Reshaping a minibinder against a RidA family protein

The target was a RidA family protein from Alphaproteobacteria.

Target sequence: MGGMMREVVTTPDAPASTSPVALGTRGGGMVFVSGQMPRDPATGLIPPDGAEQARLSMQHCLAILKAAGSGPDKVLMAWVYVTDLAVKPAVNAVFRDTFGDRPVARNMVAVSDIGDAALVEISLIALA

Its binding site lay mainly on loops that combined hydrophobic side chains, exposed backbone and acidic residues. The binder was a 93-residue minibinder.

Starting binder sequence: EVDLDFDLDDDGPSGNRKNLKKMLAVIVELRKKLQDGTLSEEELELFEKVAKKYYEYFKNVTDKYYKRLFKQYYKALKSLLEEYRRRRRRRRQ

Predicted starting complex, target first:
């Protein structure tokens, strides 16, 4: 019964959303992590380096998964939005560090604007 | 520490990134001092001068990505300075 209901995932370990969306949701044996802006929790700002942005976006996603009782070993799919494909090697390094020899399904697409001068935004879908 | 007397790097892609990192460090330091209540009037004047220095630098930045980040960082810095002024006014009432 609880797995049939949509549960909102909350955690102090990822930046609060400035939009009317949850950090993540859990239900039906699945966890959905909203796209994570690469904000540094200490400053509330997006750092200028694309590699650091990729690390921060994934870090926030993983904190949300942990709060949902999930983790990197349960990730099935990642969506990566970038404003410049030049950051792809940095994103790939983060995926290697996060998932190791058990790669996940992924779409990476270039978009015209993510907002707030972000270069990278990551969302994940995982098992609960 | 509070060493706010630094030169901005030369123009160019690596210079903008380095200057943004310096500006971020300034913002972190100011936020800490505001939270701790340890900001002196002399330090406030230095932070004000640094904010002006960054504004004069970034208004001429032509790279759209870096200019947007400079504007965000500048807004953050100005907001912290305004918060200090608001707290100072309340203490004087």

The binder's helix 1 lay against target Thr43, Leu45 and Pro48, while helix 3 met both that loop and another around target Asp116 and Ala117. All structures and binding outcomes here were computed, not measured. Each variant was made from, and compared with, the best design so far.

Variant 1. Y54N with A76G gave a binder predicted to be greatly impaired. Binder Ala76 had rested against target Leu45, whereas Tyr54, in helix 2, had no stable target contact. The variant could not be placed reliably on the target. Losing an aromatic side chain and adding a flexible glycine may have weakened the binder's fold, but the two effects were inseparable.

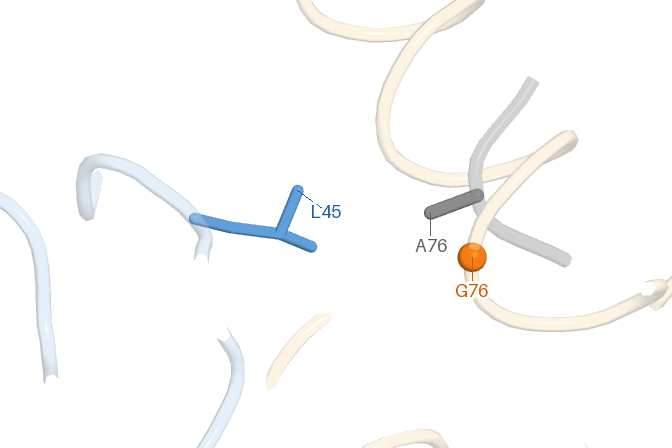
A76G beside target Leu45, with the old side chain in gray, the new in orange and the target in blue. The close-ups each come from a single predicted structure, whose polar contacts are dashed; some don't hold up in repeat predictions, and the text doesn't count them.

Variant 2. L24F, I27E, R31K and Y65S were evaluated together, and the prediction was strongly unfavorable. No dependable binding arrangement emerged. Glutamate put a charge where binder Ile27 had met the hydrophobic target Leu45, and serine was probably too short to reproduce Tyr65's hydrogen bonds to target Gln53 and the Pro48 backbone.

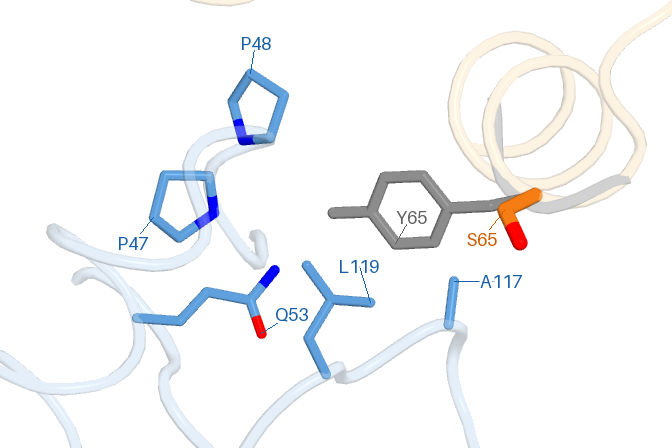
Y65S, overlaid on the earlier pose, near target Pro48, Gln53, Ala117 and Leu119.

Variant 3. For predicted binding, L69V, Y73R and A76Y were very harmful. Binder Leu69 had bridged target Pro48 and Ala117, while Tyr73 had covered target Leu45 and hydrogen-bonded to the Ile46 backbone. Shortening the first, charging the second and enlarging nearby Ala76 plausibly spoiled this fit, though the new contacts were uncertain.

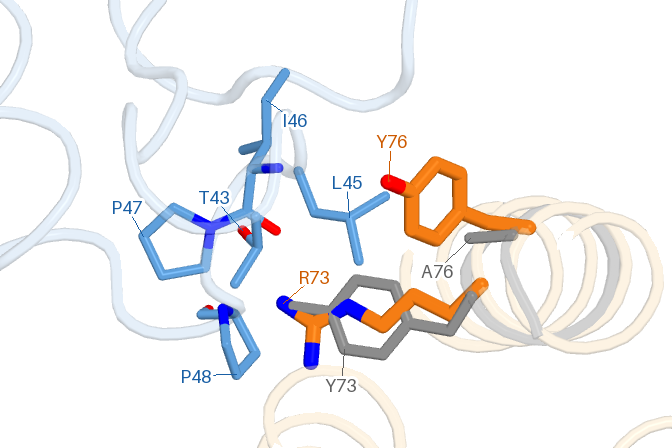
Y73R and A76Y, overlaid on the earlier pose, near target Leu45 and Ile46.

Variant 4. K21I, R31D and Y73R were predicted to impair binding severely. Binder Lys21 had only grazed target Pro48, but Arg31 and Tyr73 had hydrogen-bonded to the target backbone at Thr43 and Ile46, respectively. Disturbing both attachments to one loop might explain why no convincing complex was found.

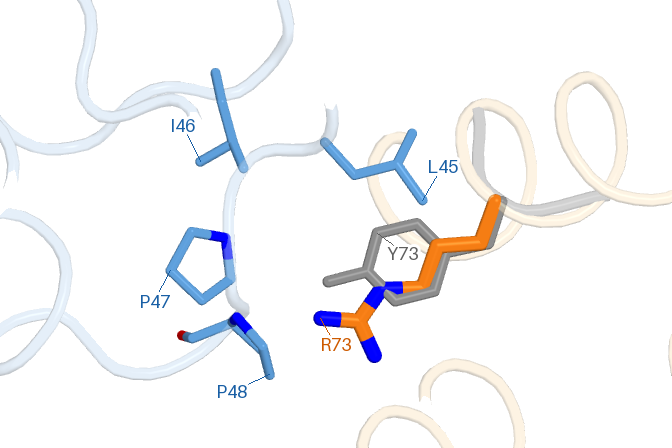
Y73R, overlaid on the earlier pose, near target Leu45, Ile46, Pro47 and Pro48.

Variant 5. The computed verdict on V28A, R31Q, R68E and A76G was a much poorer binder, with no trustworthy placement. Binder Arg68 had formed a salt bridge with target Asp113, so glutamate may have brought repulsion. The other replacements all shortened side chains facing target Thr43 or Leu45, leaving several possible causes.

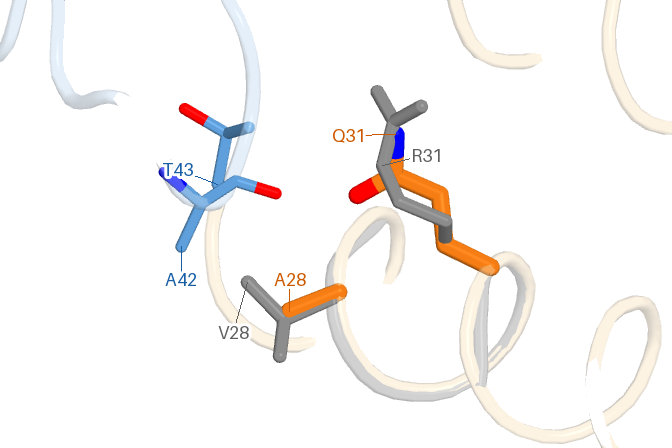
R31Q and V28A, overlaid on the earlier pose, near target Ala42 and Thr43.

Variant 6. L24F with R68A drew an unfavorable prediction. Binder Leu24 had touched target Thr43 and Leu45, and Arg68 had lain against target Ala117 as well as pairing with Asp113. Alanine offered little to replace those contacts, but without a reliable complex the role of the new aromatic ring was unknown.

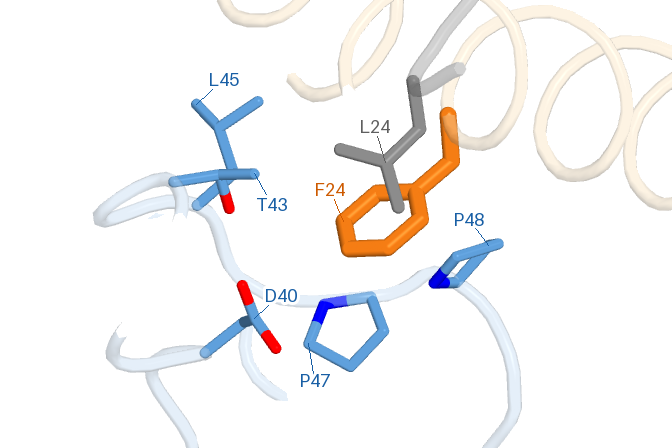
L24F near target Asp40, Thr43, Leu45, Pro47 and Pro48.

Variant 7. For modelled binding, R31F with Y65R was very damaging. Phenylalanine's side chain could not replace binder Arg31's hydrogen bond to the target Thr43 backbone. Whether arginine preserved Tyr65's packing against target Ala117 and Leu119 was unclear, because the binder's position was unresolved.

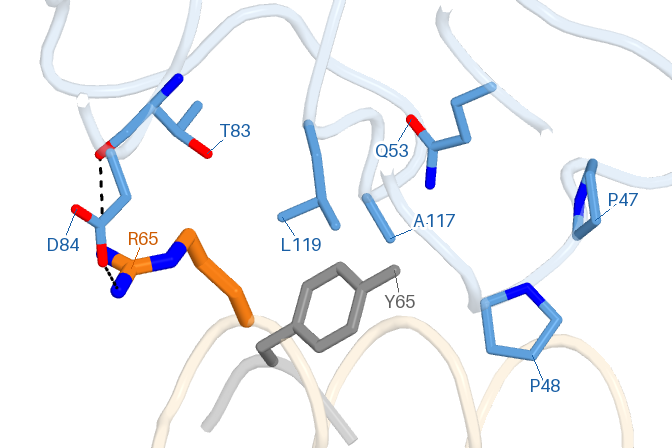
Y65R near target Pro48, Gln53, Ala117 and Leu119.

Variant 8. L8F, R31H, Y65R and Q72R were expected to weaken binding. Binder Leu8, in a loop, had made no lasting target contact, but the other three residues had each hydrogen-bonded to target backbone, Gln72 at Asp116. Such bonds depend on reach and direction and may have been disrupted, although no clear arrangement emerged to show it.

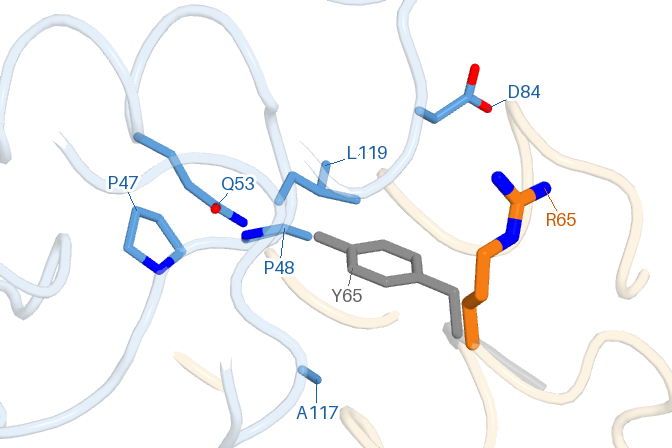
Y65R, overlaid on the earlier pose, near target Pro48, Gln53, Ala117 and Leu119.

Variant 9. R17Q with R68I gave a roughly equivalent binder in the prediction. Binder Gln17 still met target Pro48. Ile68 gave up the salt bridge to target Asp113 but packed against Asp116 and Ala117, while binder Leu24 lost touch with target Leu45. The salt bridge therefore seemed dispensable. The starting sequence remained the best design so far.

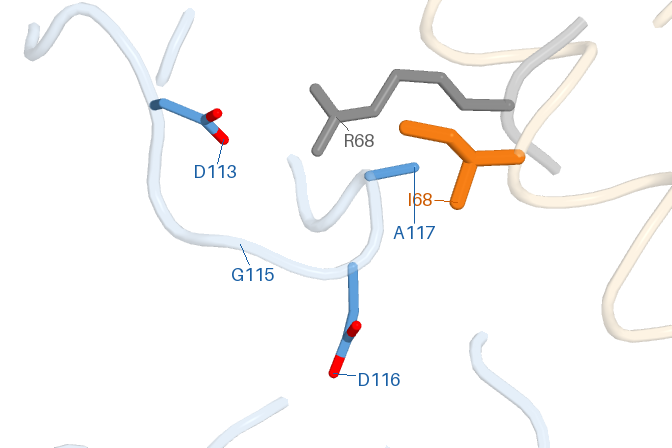
R68I near target Asp113, Gly115, Asp116 and Ala117.

Variant 10. R17L, Y65R and E82D were evaluated together, and the predicted effect was favorable. Binder Leu17 kept the contact with target Pro48, offering a nonpolar partner for the proline ring. Arg65 lost tyrosine's hydrogen bonds but still lay against target Ala117 and Leu119, while binder position 82 stayed out of steady contact. No added contact explained the gain. All three replacements were carried forward.

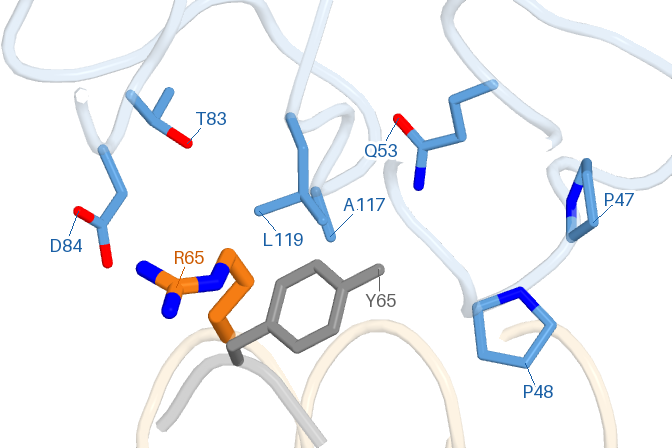
Y65R near target Pro48, Gln53, Asp84, Ala117 and Leu119.

Variant 11. For computed binding, L17A with R65S was very harmful. Both replacements shortened binder side chains, one facing target Pro48 and the other target Ala117 and Leu119. No credible complex remained, possibly because packing against both loops was reduced at once.

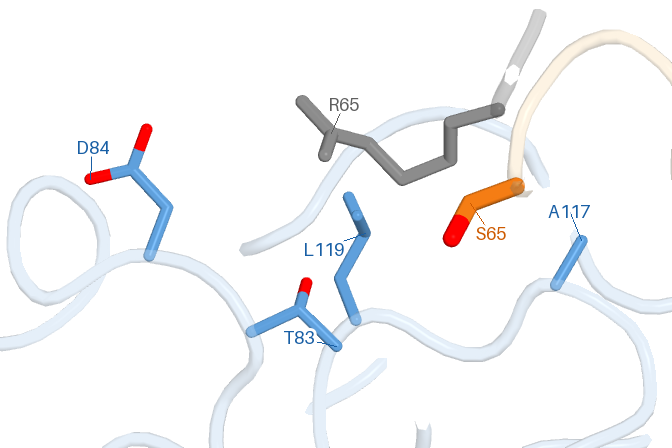
R65S near target Thr83, Asp84, Ala117 and Leu119.

Variant 12. K21Q, L24N and R68D were predicted to weaken binding sharply, and the binder's placement became uncertain. Asparagine removed the hydrophobic binder side chain touching target Thr43. Glutamine removed a positive charge near target Asp49, and aspartate added a negative one near target Asp113, probably a poor match for this acidic surface.

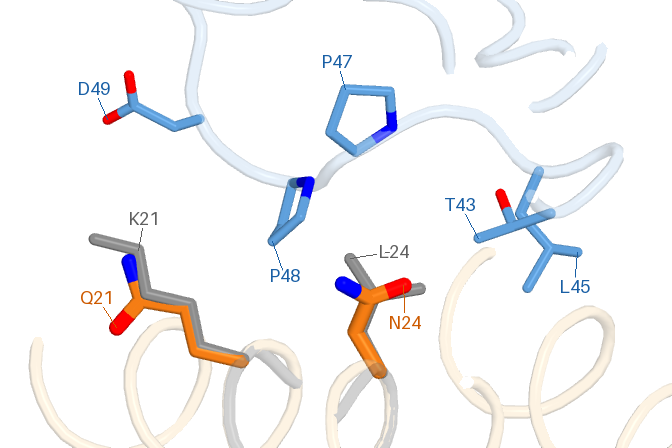
L24N and K21Q, overlaid on the earlier pose, near target Thr43, Pro48 and Asp49.

Variant 13. The computed verdict on K21R with L24F was an improved binder. Where lysine had only brushed the target, binder Arg21 formed a salt bridge with target Asp49. Phe24 exchanged leucine's contact with target Thr43 for a broad patch across Asp40, Leu45, Pro47 and Pro48, and binder Arg31 shifted its backbone hydrogen bond from target Thr43 to Ala42. Aromatic rings often sit well against prolines, so the earlier setbacks involving L24F may have reflected the surrounding sequence. Both replacements were kept.

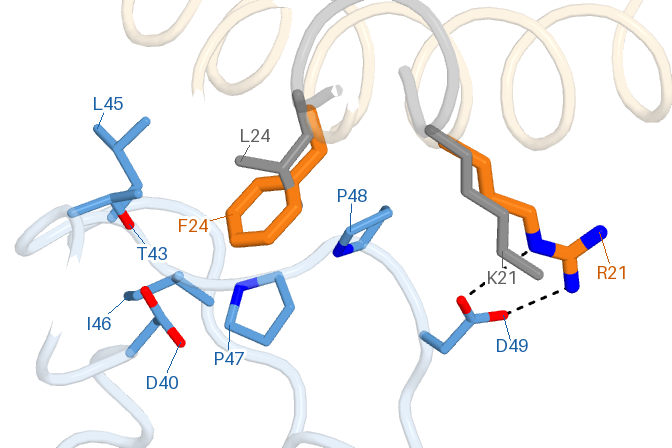
L24F and K21R near target Asp40, Leu45, Pro47, Pro48 and Asp49.

Variant 14. L20F with R65L received a strongly unfavorable prediction. Phenylalanine may have crowded target Pro48, where binder Leu20 had fitted, and branched leucine may not have followed Arg65's path across target Ala117 and Leu119. The modelled complex was too uncertain to distinguish these explanations.

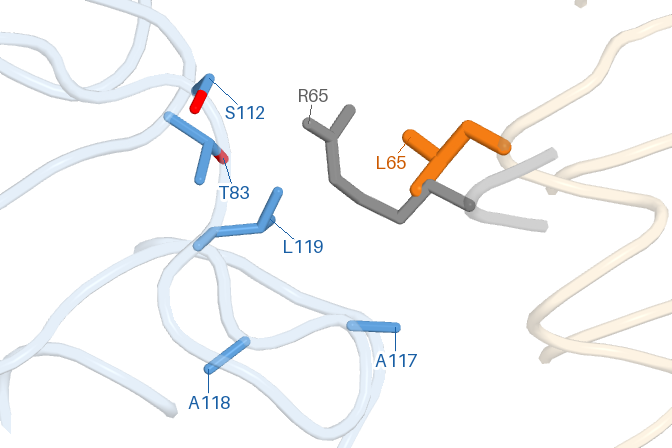
R65L near target Thr83, Ser112, Ala117 and Leu119.

Variant 15. For predicted binding, L17I, R65M, Y73L and A76Y were highly detrimental, leaving no well-defined arrangement. Leucine lacked the hydroxyl that had linked binder Tyr73 to the target Ile46 backbone, and Tyr76 again added bulk beside target Leu45. Hydrophobic character alone seemed insufficient on this face of the binder.

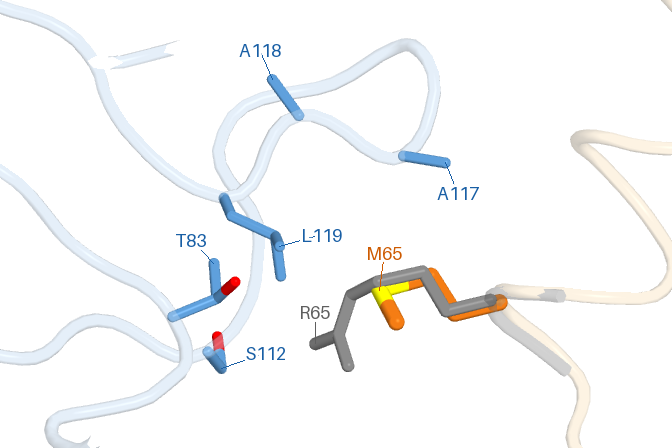
R65M, overlaid on the earlier pose, near target Ala117, Ala118 and Leu119.

Variant 16. V28R, R68Q, S79R and R88K were predicted to improve binding. Binder Val28 had scarcely reached target Thr43, whereas the longer Arg28 lay against it and formed a salt bridge with target Asp40. Gln68 lost the pairing with target Asp113 but packed against Asp116 and Ala117, much as isoleucine had. Binder positions 79 and 88 had no persistent target contact before or after. The new salt bridge was a plausible contributor, though not tested alone, and all four replacements were retained.

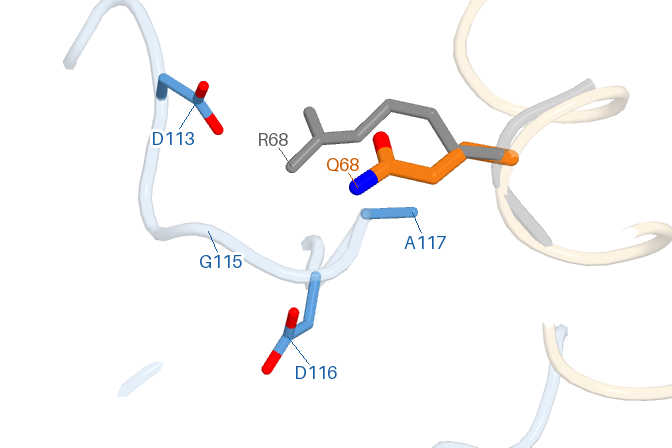
R68Q near target Asp113, Gly115, Asp116 and Ala117.

Variant 17. L20A, A76G and L81I gave a binder predicted to be better. Binder Ala20 still touched target Pro48, Gly76 only skimmed target Leu45, and position 81 remained off the interface. Binder Arg21 lost its packing against target Asp49 but kept the salt bridge. These contacts did not explain the gain, although the result showed that A76G was tolerable in this setting. All three replacements were kept.

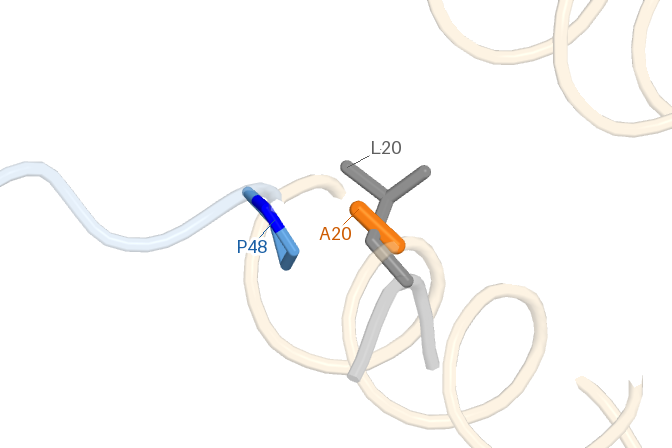
L20A beside target Pro48.

Variant 17 was the best design overall, with a confidently modelled interface and predicted binding far better than that of the starting design.

Final binder sequence: EVDLDFDLDDDGPSGNLKNARKMFAVIRELRKKLQDGTLSEEELELFEKVAKKYYEYFKNVTDKRYKQLFKQYYKGLKRLIDEYRRRKRRRRQ

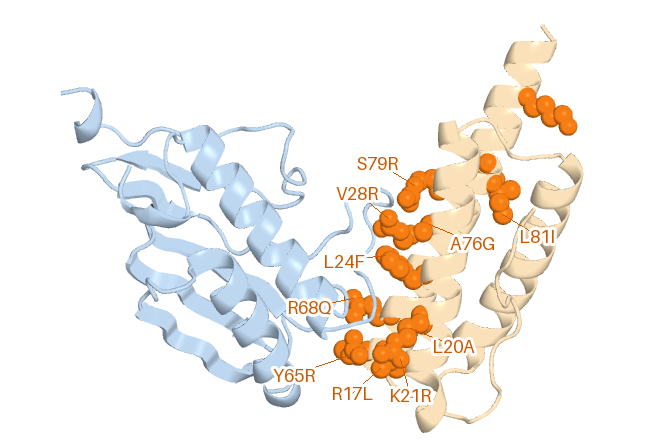
The final complex, with the target in pale blue, the binder in pale orange and side chains that differ from the start as orange spheres.

The predictions favored a binder that covered target Leu45, Pro47 and Pro48 with well-fitted nonpolar surface. Binder Leu17, Ile27 and Leu69 supplied aliphatic contacts, Phe24 supplied a broad ring, and alanine sufficed at position 20. At the edge of this patch, long basic side chains at binder positions 21 and 28 paired with target Asp49 and Asp40.

They also favored side chains able to hydrogen-bond to the target's exposed loop backbone: binder Arg31 to target Ala42, Tyr73 to target Ile46, Gln72 to target Asp116, and Arg65 and Gln68 to target Ala117. Tyrosine also served at position 65, and position 68 did not need a positive charge.

Predicted binding fell in every variant that replaced binder Arg31 or Tyr73, put an acid at position 27 or 68, placed a large aromatic at 20 or 76, or used serine, leucine or methionine at 65. Those replacements always came with others, so they were choices to avoid provisionally rather than individually established causes.